Designing a minibinder against a tail fiber assembly protein

The target is a tail fiber assembly protein, or possibly one domain of it, with the sequence: MKNYIFCDQNDKYSPAVLNSFYRVADKADYEKAGTWPDKFVEVTDDEFAEFTGTAPVGKVLVSAAGKPEWIDIPAPTHDVLVSLAEQNRQSLIDSATRSISIIQLKLQAGRNLTDSEKQQLNVTLDYIDALDAIDAASAPDINWPTPPVV

The starting binder is: FNPLQILIRVLLGAGLYGIAWYYSQLARRAEERGEEVTSEQVLSMVRKELELQGYAEEKVQRVVNAVRKAIKVEEEIARKRLERQ

The predicted pose of the binder on its target:
Amino acid sequence: MKNYIFCDQNDKYSPAVLNSFYRVADKADYEKAGTWPDKFVEVTDDEFAEFTGTAPVGKVLVSAAGKPEWIDIPAPTHDVLVSLAEQNRQSLIDSATRSISIIQLKLQAGRNLTDSEKQQLNVTLDYIDALDAIDAASAPDINWPTPPVV
Amino acid sequence: FNPLQILIRVLLGAGLYGIAWYYSQLARRAEERGEEVTSEQVLSMVRKELELQGYAEEKVQRVVNAVRKAIKVEEEIARKRLERQ
Repeated sequence: MKNYIFCDQNDKYSPAVLNSFYRVADKADYEKAGTWPDKFVEVTDDEFAEFTGTAPVGKVLVSAAGKPEWIDIPAPTHDVLVSLAEQNRQSLIDSATRSISIIQLKLQAGRNLTDSEKQQLNVTLDYIDALDAIDAASAPDINWPTPPVV
Repeated sequence: FNPLQILIRVLLGAGLYGIAWYYSQLARRAEERGEEVTSEQVLSMVRKELELQGYAEEKVQRVVNAVRKAIKVEEEIARKRLERQ
């Protein structure tokens, strides 16, 4: 009797949960929660340890013929790469903007900045300008500017 | 139990392969740094990402609810497993 199962698609969730492992000893608890899969294969203890452990470098877990398998990381579509680049650009801009928020407040209050604050402001604004100039449609061939050191 | 891996698997089930790829890279970076991503961080990240992608609120809520349910189930079962030891 094997102690573990692998489920390529657990339709007890909507959307389904893919490529998941379950302990047979916990079956009653999963059934009470309504999430024990309808379709699965039993796996050995060694298979469970391998596929729930750290993935080999450059590999992701997939299902092949209902069984777990490591494959090379697949490339995403271009539309997805563009969307991720847009998200990354905005996240970097937001973080950089927050890093100078106190300097902005000092300027609004009419205060003078120290030389260090002027340097920080200018470096950060140059970085934001570089981010704004990035064409996300060029993903994945984007040269991300190096964030300024604070 | 890793909430970020649960998120990845739900995203794959929803056909959101590029977003799943992105969180796979984030998971690898977090593992390399010895950082944990909490259940609350995972739920916030997925909602924000789907909203930024422009998905309808119905789809956003379905995905978030599936991730929340899967995380909650795994947390409870892990707790019960420890109680049995």

The structures and binding effects described here are computed rather than measured, and they may be mistaken.

Binder K69, on helix 4, rests against target Y13. What happens when K69E reverses its charge? Predicted affinity decreases sharply, and the starting design remains the incumbent, the best design so far. The variant has no reliably modelled pose, so any explanation is tentative, but lysine's long, positively tipped chain may suit an aromatic ring better than a carboxylate does.

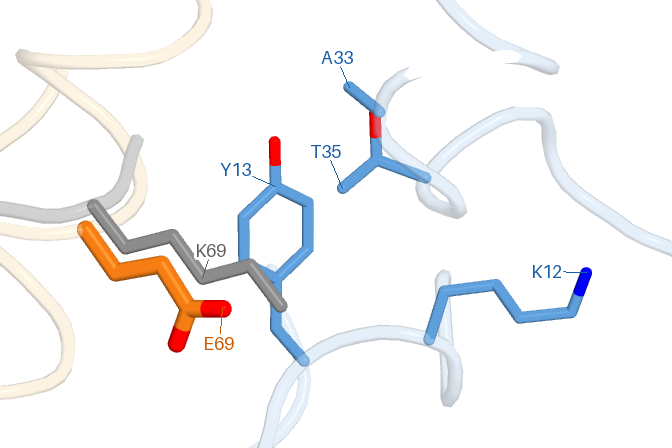
K69E near target K12, Y13, A33 and T35, with the old side chain gray, the new one orange and target residues blue. Throughout, dashed lines are the polar contacts of just the one model drawn; a bond that most other predictions lack is treated as absent in the text.

Binder Q53, on helix 3, has no consistent contact with the target. Does Q53M matter there? The substitution is predicted to strengthen binding and joins the incumbent. The methionine only grazes target S83. A flexible nonpolar chain may fit this edge better than an amide, though so light a touch explains little.

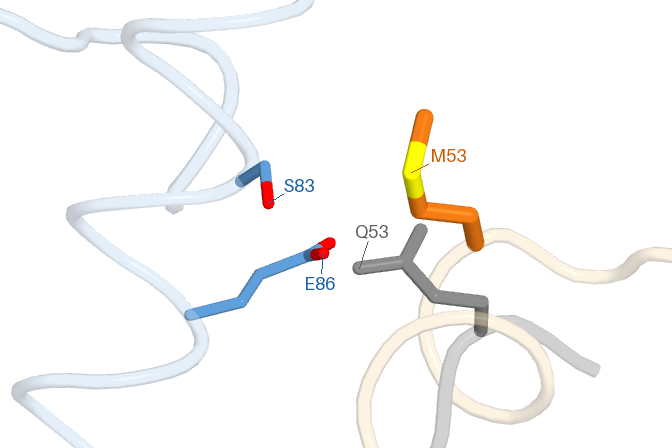
Q53M with target S83 and E86.

Binder K48, on helix 3, forms a salt bridge with target D94, while binder E74, on helix 4, lies against target Y30 and hydrogen bonds to it. How does K48I+E74H fare? It is a much poorer predicted binder and is dropped. I48 makes no lasting contact, H74 hardly reaches Y30, and binder R84 loses its salt bridge to target D26. These lost polar interactions are a plausible cause, but the blame cannot be divided between the substitutions.

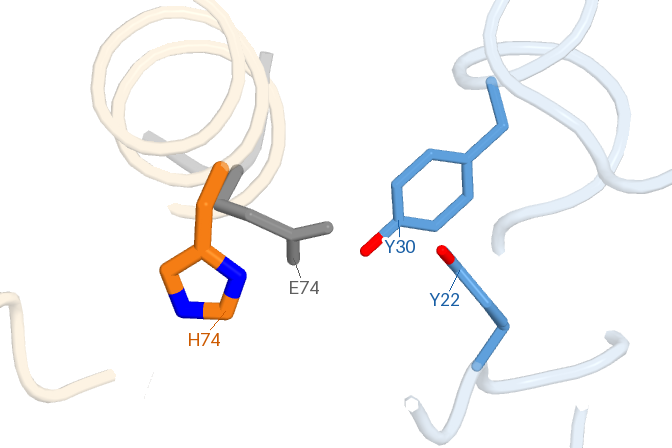
E74H with target Y22 and Y30.

On helix 1, binder V10 sits against P15 in a target loop. What does the longer, charged side chain of V10R do? It is predicted to weaken binding, so valine stays. R10 lies against target V17, while binder R9 and L12 leave target L18 for other partners. That breaks a backbone-to-backbone hydrogen bond between R9 and L18, suggesting that arginine disturbs the fit of helix 1 along the loop.

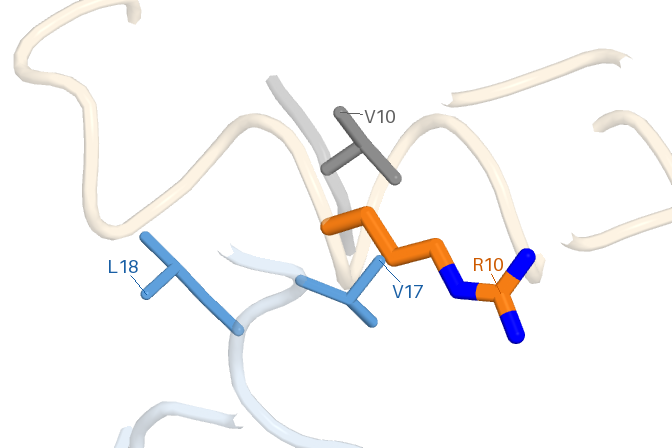
V10R with target V17 and L18, the old binder overlaid on the new pose.

On helix 4, binder A70 touches target Y13, and binder V73 touches target Y30 and A33. What comes of A70G+V73R? The pair is inferior by the score and is discarded. The binder adopts a different pose, with G70 making no regular contact and R73 hydrogen bonding to target S95 and the backbone of P148 while touching P147 and V150. Removing nonpolar contacts probably undermines the original placement, though neither substitution is tested alone.

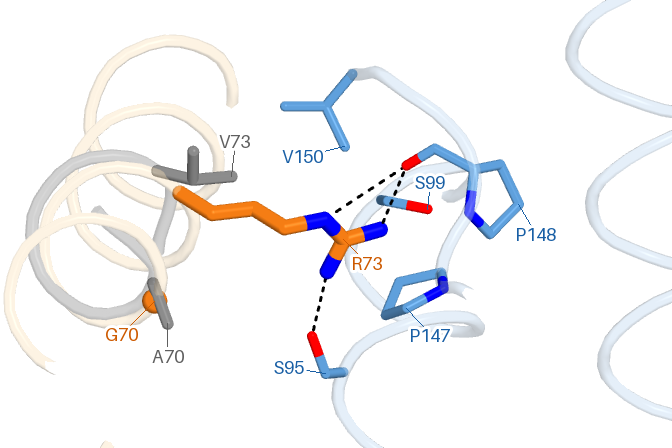
A70G+V73R with target S95, S99, P147, P148 and V150, the old binder overlaid on the new pose.

What if A70L puts a larger hydrophobic group where the binder's alanine meets target Y13? Predicted affinity decreases steeply, and the incumbent stands. Leucine reaches both Y13 and target V17, but the pose shifts and binder R9 loses its hydrogen bonds to the backbone of target L18 and N19. The extra bulk appears to gain a local contact at the expense of helix 1's grip.

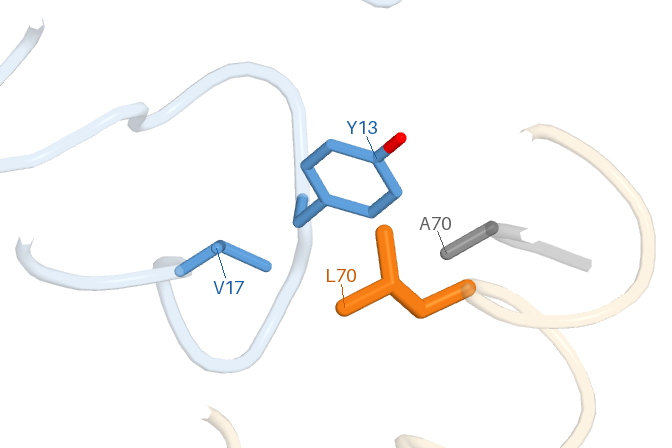
A70L with target Y13 and V17.

Binder R9, on helix 1, lies along target V17, L18 and S20 and hydrogen bonds to the backbone of L18 and N19. How does an aromatic ring, R9F, compare? It is predicted to bind worse and is not kept. In a shifted pose, F9 touches target N19 and L61 without those hydrogen bonds, and binder L12 and A14 leave target L18 and P15. A bulky ring with no polar groups seems poorly matched to this exposed backbone.

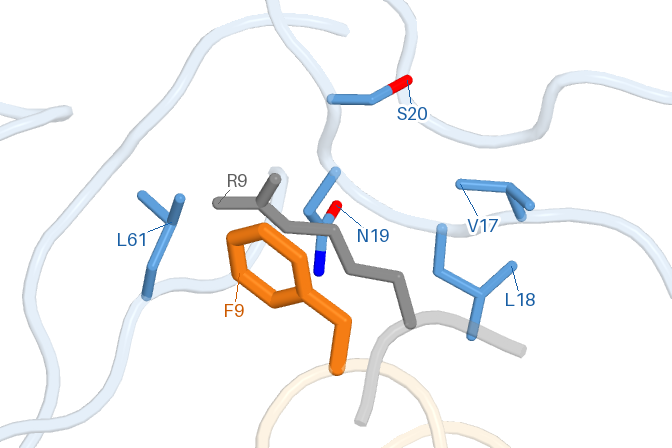
R9F with target V17, L18, N19, S20 and L61.

Where binder V10 meets target P15, what is the effect of V10K? It is predicted to weaken binding greatly, and valine again stays. The lysine hydrogen bonds to the backbone of target A16, but the pose moves and binder R9 and L12 come away from target L18. Both long, positive replacements thus disrupt the same patch, which suggests a preference for something compact and nonpolar.

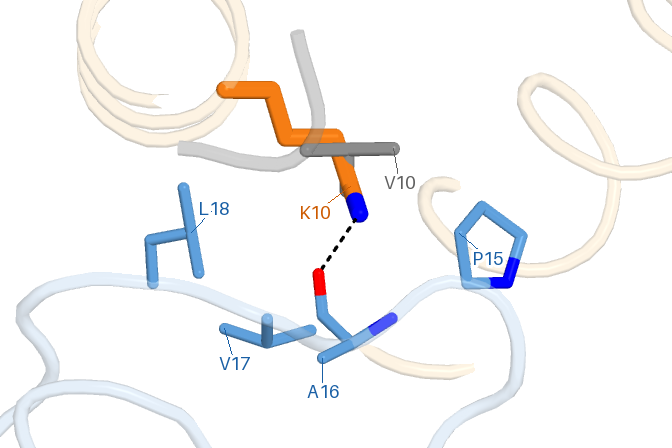
V10K with target P15, A16, V17 and L18.

Binder E74 both hydrogen bonds to target Y30 and rests against it. How does E74D, with the same charge on a shorter chain, perform? It is a poorer predicted binder, so glutamate remains. Aspartate keeps the hydrogen bond but loses the close packing, implying that glutamate's extra methylene contributes alongside its carboxylate.

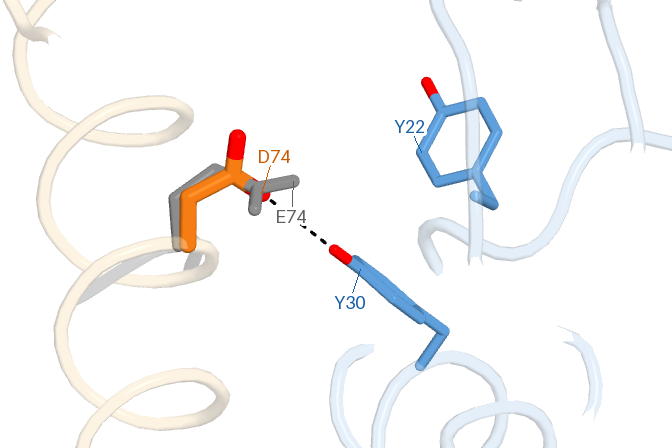
E74D with target Y22 and Y30.

What does A70T, a small branched residue with a hydroxyl, do at the binder alanine's contact with target Y13? It is far inferior by the score and is set aside. Threonine still touches Y13, but the backbone hydrogen bond between binder R9 and target L18 disappears. A hydroxyl may be costly to bury here, although the local contacts do not account for so large a drop.

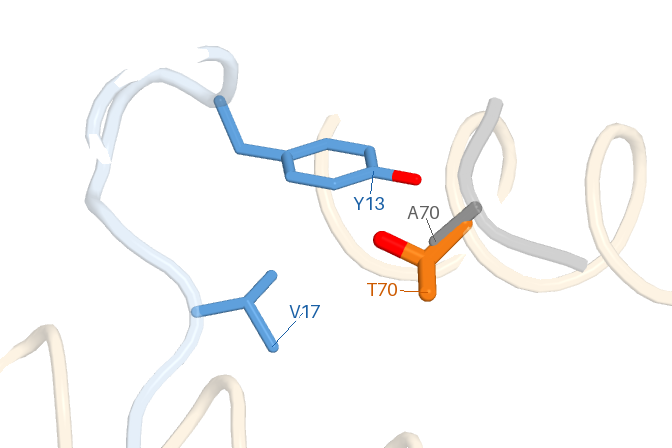
A70T with target Y13 and V17.

Binder R9 runs along target V17, L18 and S20 and bonds to the backbone of L18 and N19, while binder Q25, on helix 2, just brushes target I73. What follows from R9N+Q25E? Predicted affinity increases, and both substitutions enter the incumbent. N9 preserves the packing and backbone pairing with L18 and makes a further hydrogen bond to that residue's backbone. E25 still only brushes I73. A short amide may suit the loop well, but this round cannot separate its effect from that of the charge added at position 25.

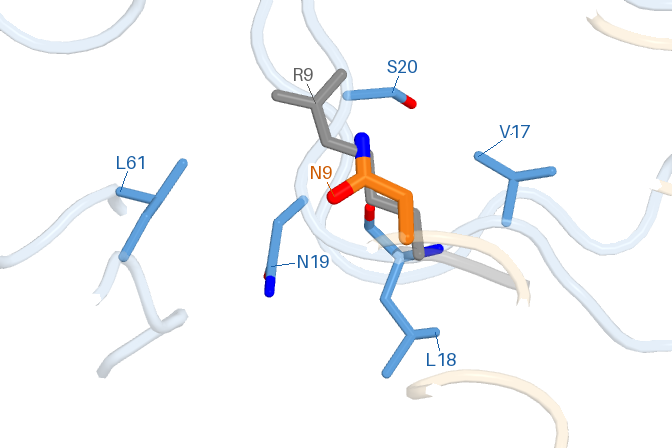
R9N with target V17, L18, N19, S20 and L61.

In this new incumbent, binder A70 still touches target Y13. What about A70V? The variant is predicted to bind better and becomes the incumbent. Valine keeps the Y13 contact, and binder Y22 and E49 gain hydrogen bonds to target Q87 and S83, respectively. Binder V73 trades target Y30 and A33 for T35, and N9 gives up its additional hydrogen bond. Valine may fill the space without leucine's reach or threonine's polarity, though those were tested before R9N+Q25E.

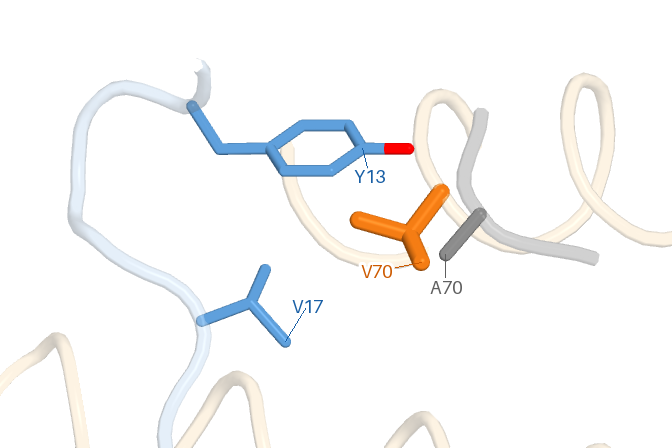
A70V with target Y13 and V17.

Binder E74 retains its hydrogen bond and packing with target Y30. What happens when E74W offers that tyrosine a large ring? The substitution is predicted to weaken binding severely and is rejected. Tryptophan scarcely touches Y30, binder Y22 loses its bond to target Q87, and binder R81 leaves target R23. Taken with histidine and aspartate, this suggests that the site rewards glutamate's combination of length and hydrogen bonding.

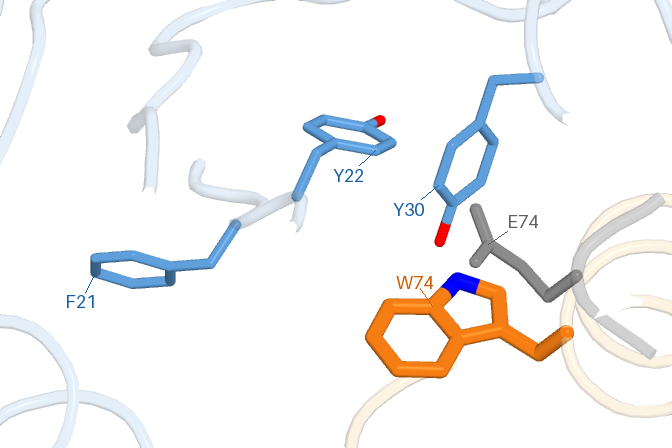
E74W with target F21, Y22 and Y30.

On helix 2, binder W21 covers target V60, I73 and P74. How does the smaller ring of W21Y compare? Predicted affinity is essentially unchanged, and the incumbent keeps tryptophan. Tyrosine holds on to V60 and P74 but not I73, so either aromatic seems adequate for this nonpolar patch.

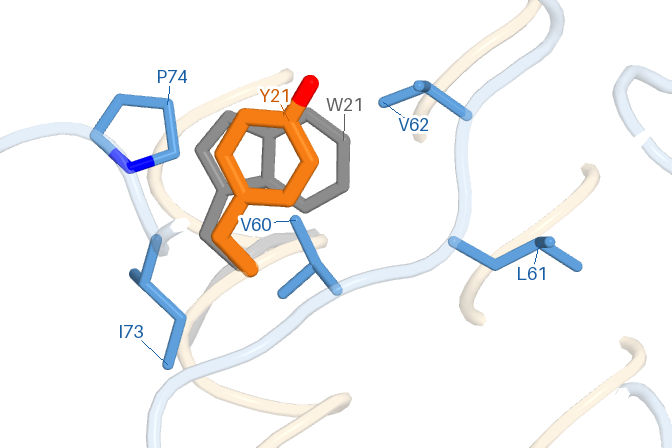
W21Y with target V60, L61, V62, I73 and P74.

Binder E49, on helix 3, hydrogen bonds to target S83 and Q87, and binder V70 leans on target Y13. What is the result of E49S+V70I? It is a far poorer predicted binder, and neither substitution is retained. S49 loses those bonds and only skims target L84. I70 reaches target V17 as well as Y13, the pose shifts, and binder N9 and L12 part from target L18. The resemblance to A70L points to crowding, but the lost glutamate could also be responsible.

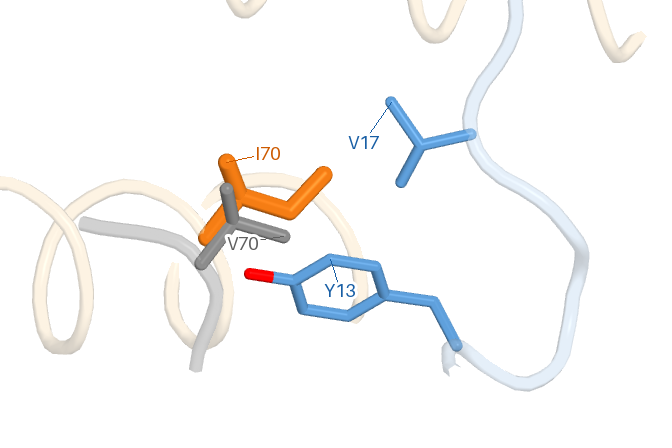
V70I with target Y13 and V17.

Binder V46, on helix 3, makes no persistent contact with the target. Does removing its side chain with V46G make a difference? Predicted affinity decreases, so valine is kept. Glycine makes no lasting contact either, and binder N9 even regains a hydrogen bond to target L18, so the interface does not explain the result. Glycine's flexibility may destabilize the binder's own helix.

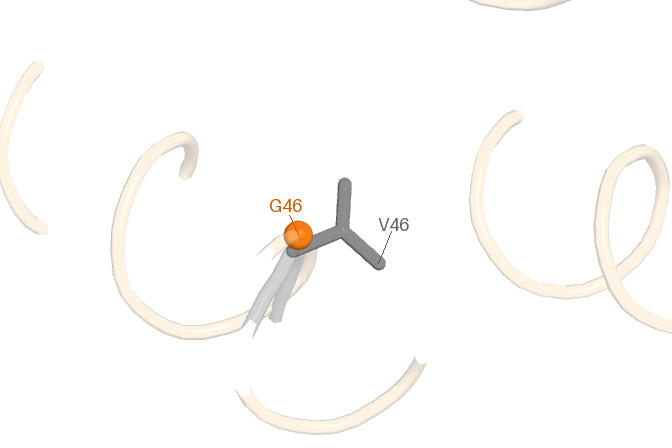
V46G, with no target residue near enough to be drawn.

The best design overall carries R9N+Q25E+Q53M+A70V. It is predicted to bind far better than the starting design, with a confidently modelled interface, and its sequence is: FNPLQILINVLLGAGLYGIAWYYSELARRAEERGEEVTSEQVLSMVRKELELMGYAEEKVQRVVNAVRKVIKVEEEIARKRLERQ

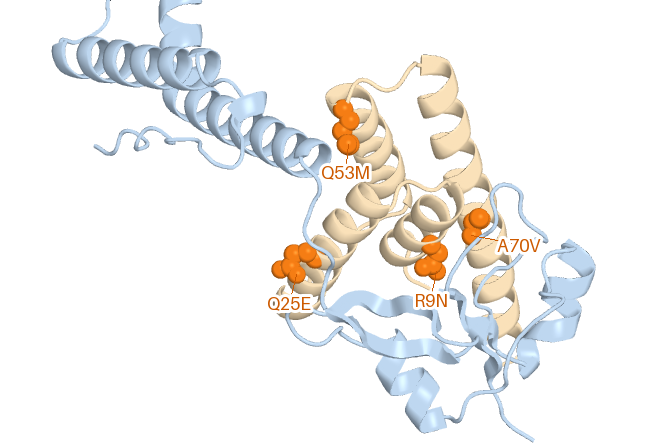
The whole final complex, with the target pale blue, the binder pale orange and side chains that differ from the start as orange spheres.

The predictions favor a binder that holds helix 1 against the target loop around P15 and L18. That means a polar residue such as asparagine at binder position 9, its backbone paired with target L18, supported by compact V10 and nonpolar L12 and A14. At target Y13, they favor binder K69 and a small hydrophobic residue at position 70, with valine the best tried. Target Y30 is best served by glutamate at binder position 74. Further along helix 4, binder I77 packs on that same target helix, and R81 and R84 form salt bridges with its acidic residues, although these three positions were never varied.

Elsewhere, the predictions favor an aromatic at binder position 21 over target V60 and P74, and methionine at position 53 beside target S83, with binder Y22 and E49 supplying hydrogen bonds around target S83 and Q87. They disfavor phenylalanine at binder position 9, long positive chains at 10, glycine at 46, glutamate at 69, threonine or residues larger than valine at 70, and rings or a shorter acid at 74. Above all, they disfavor new contacts that come at the cost of the backbone pairing with target L18.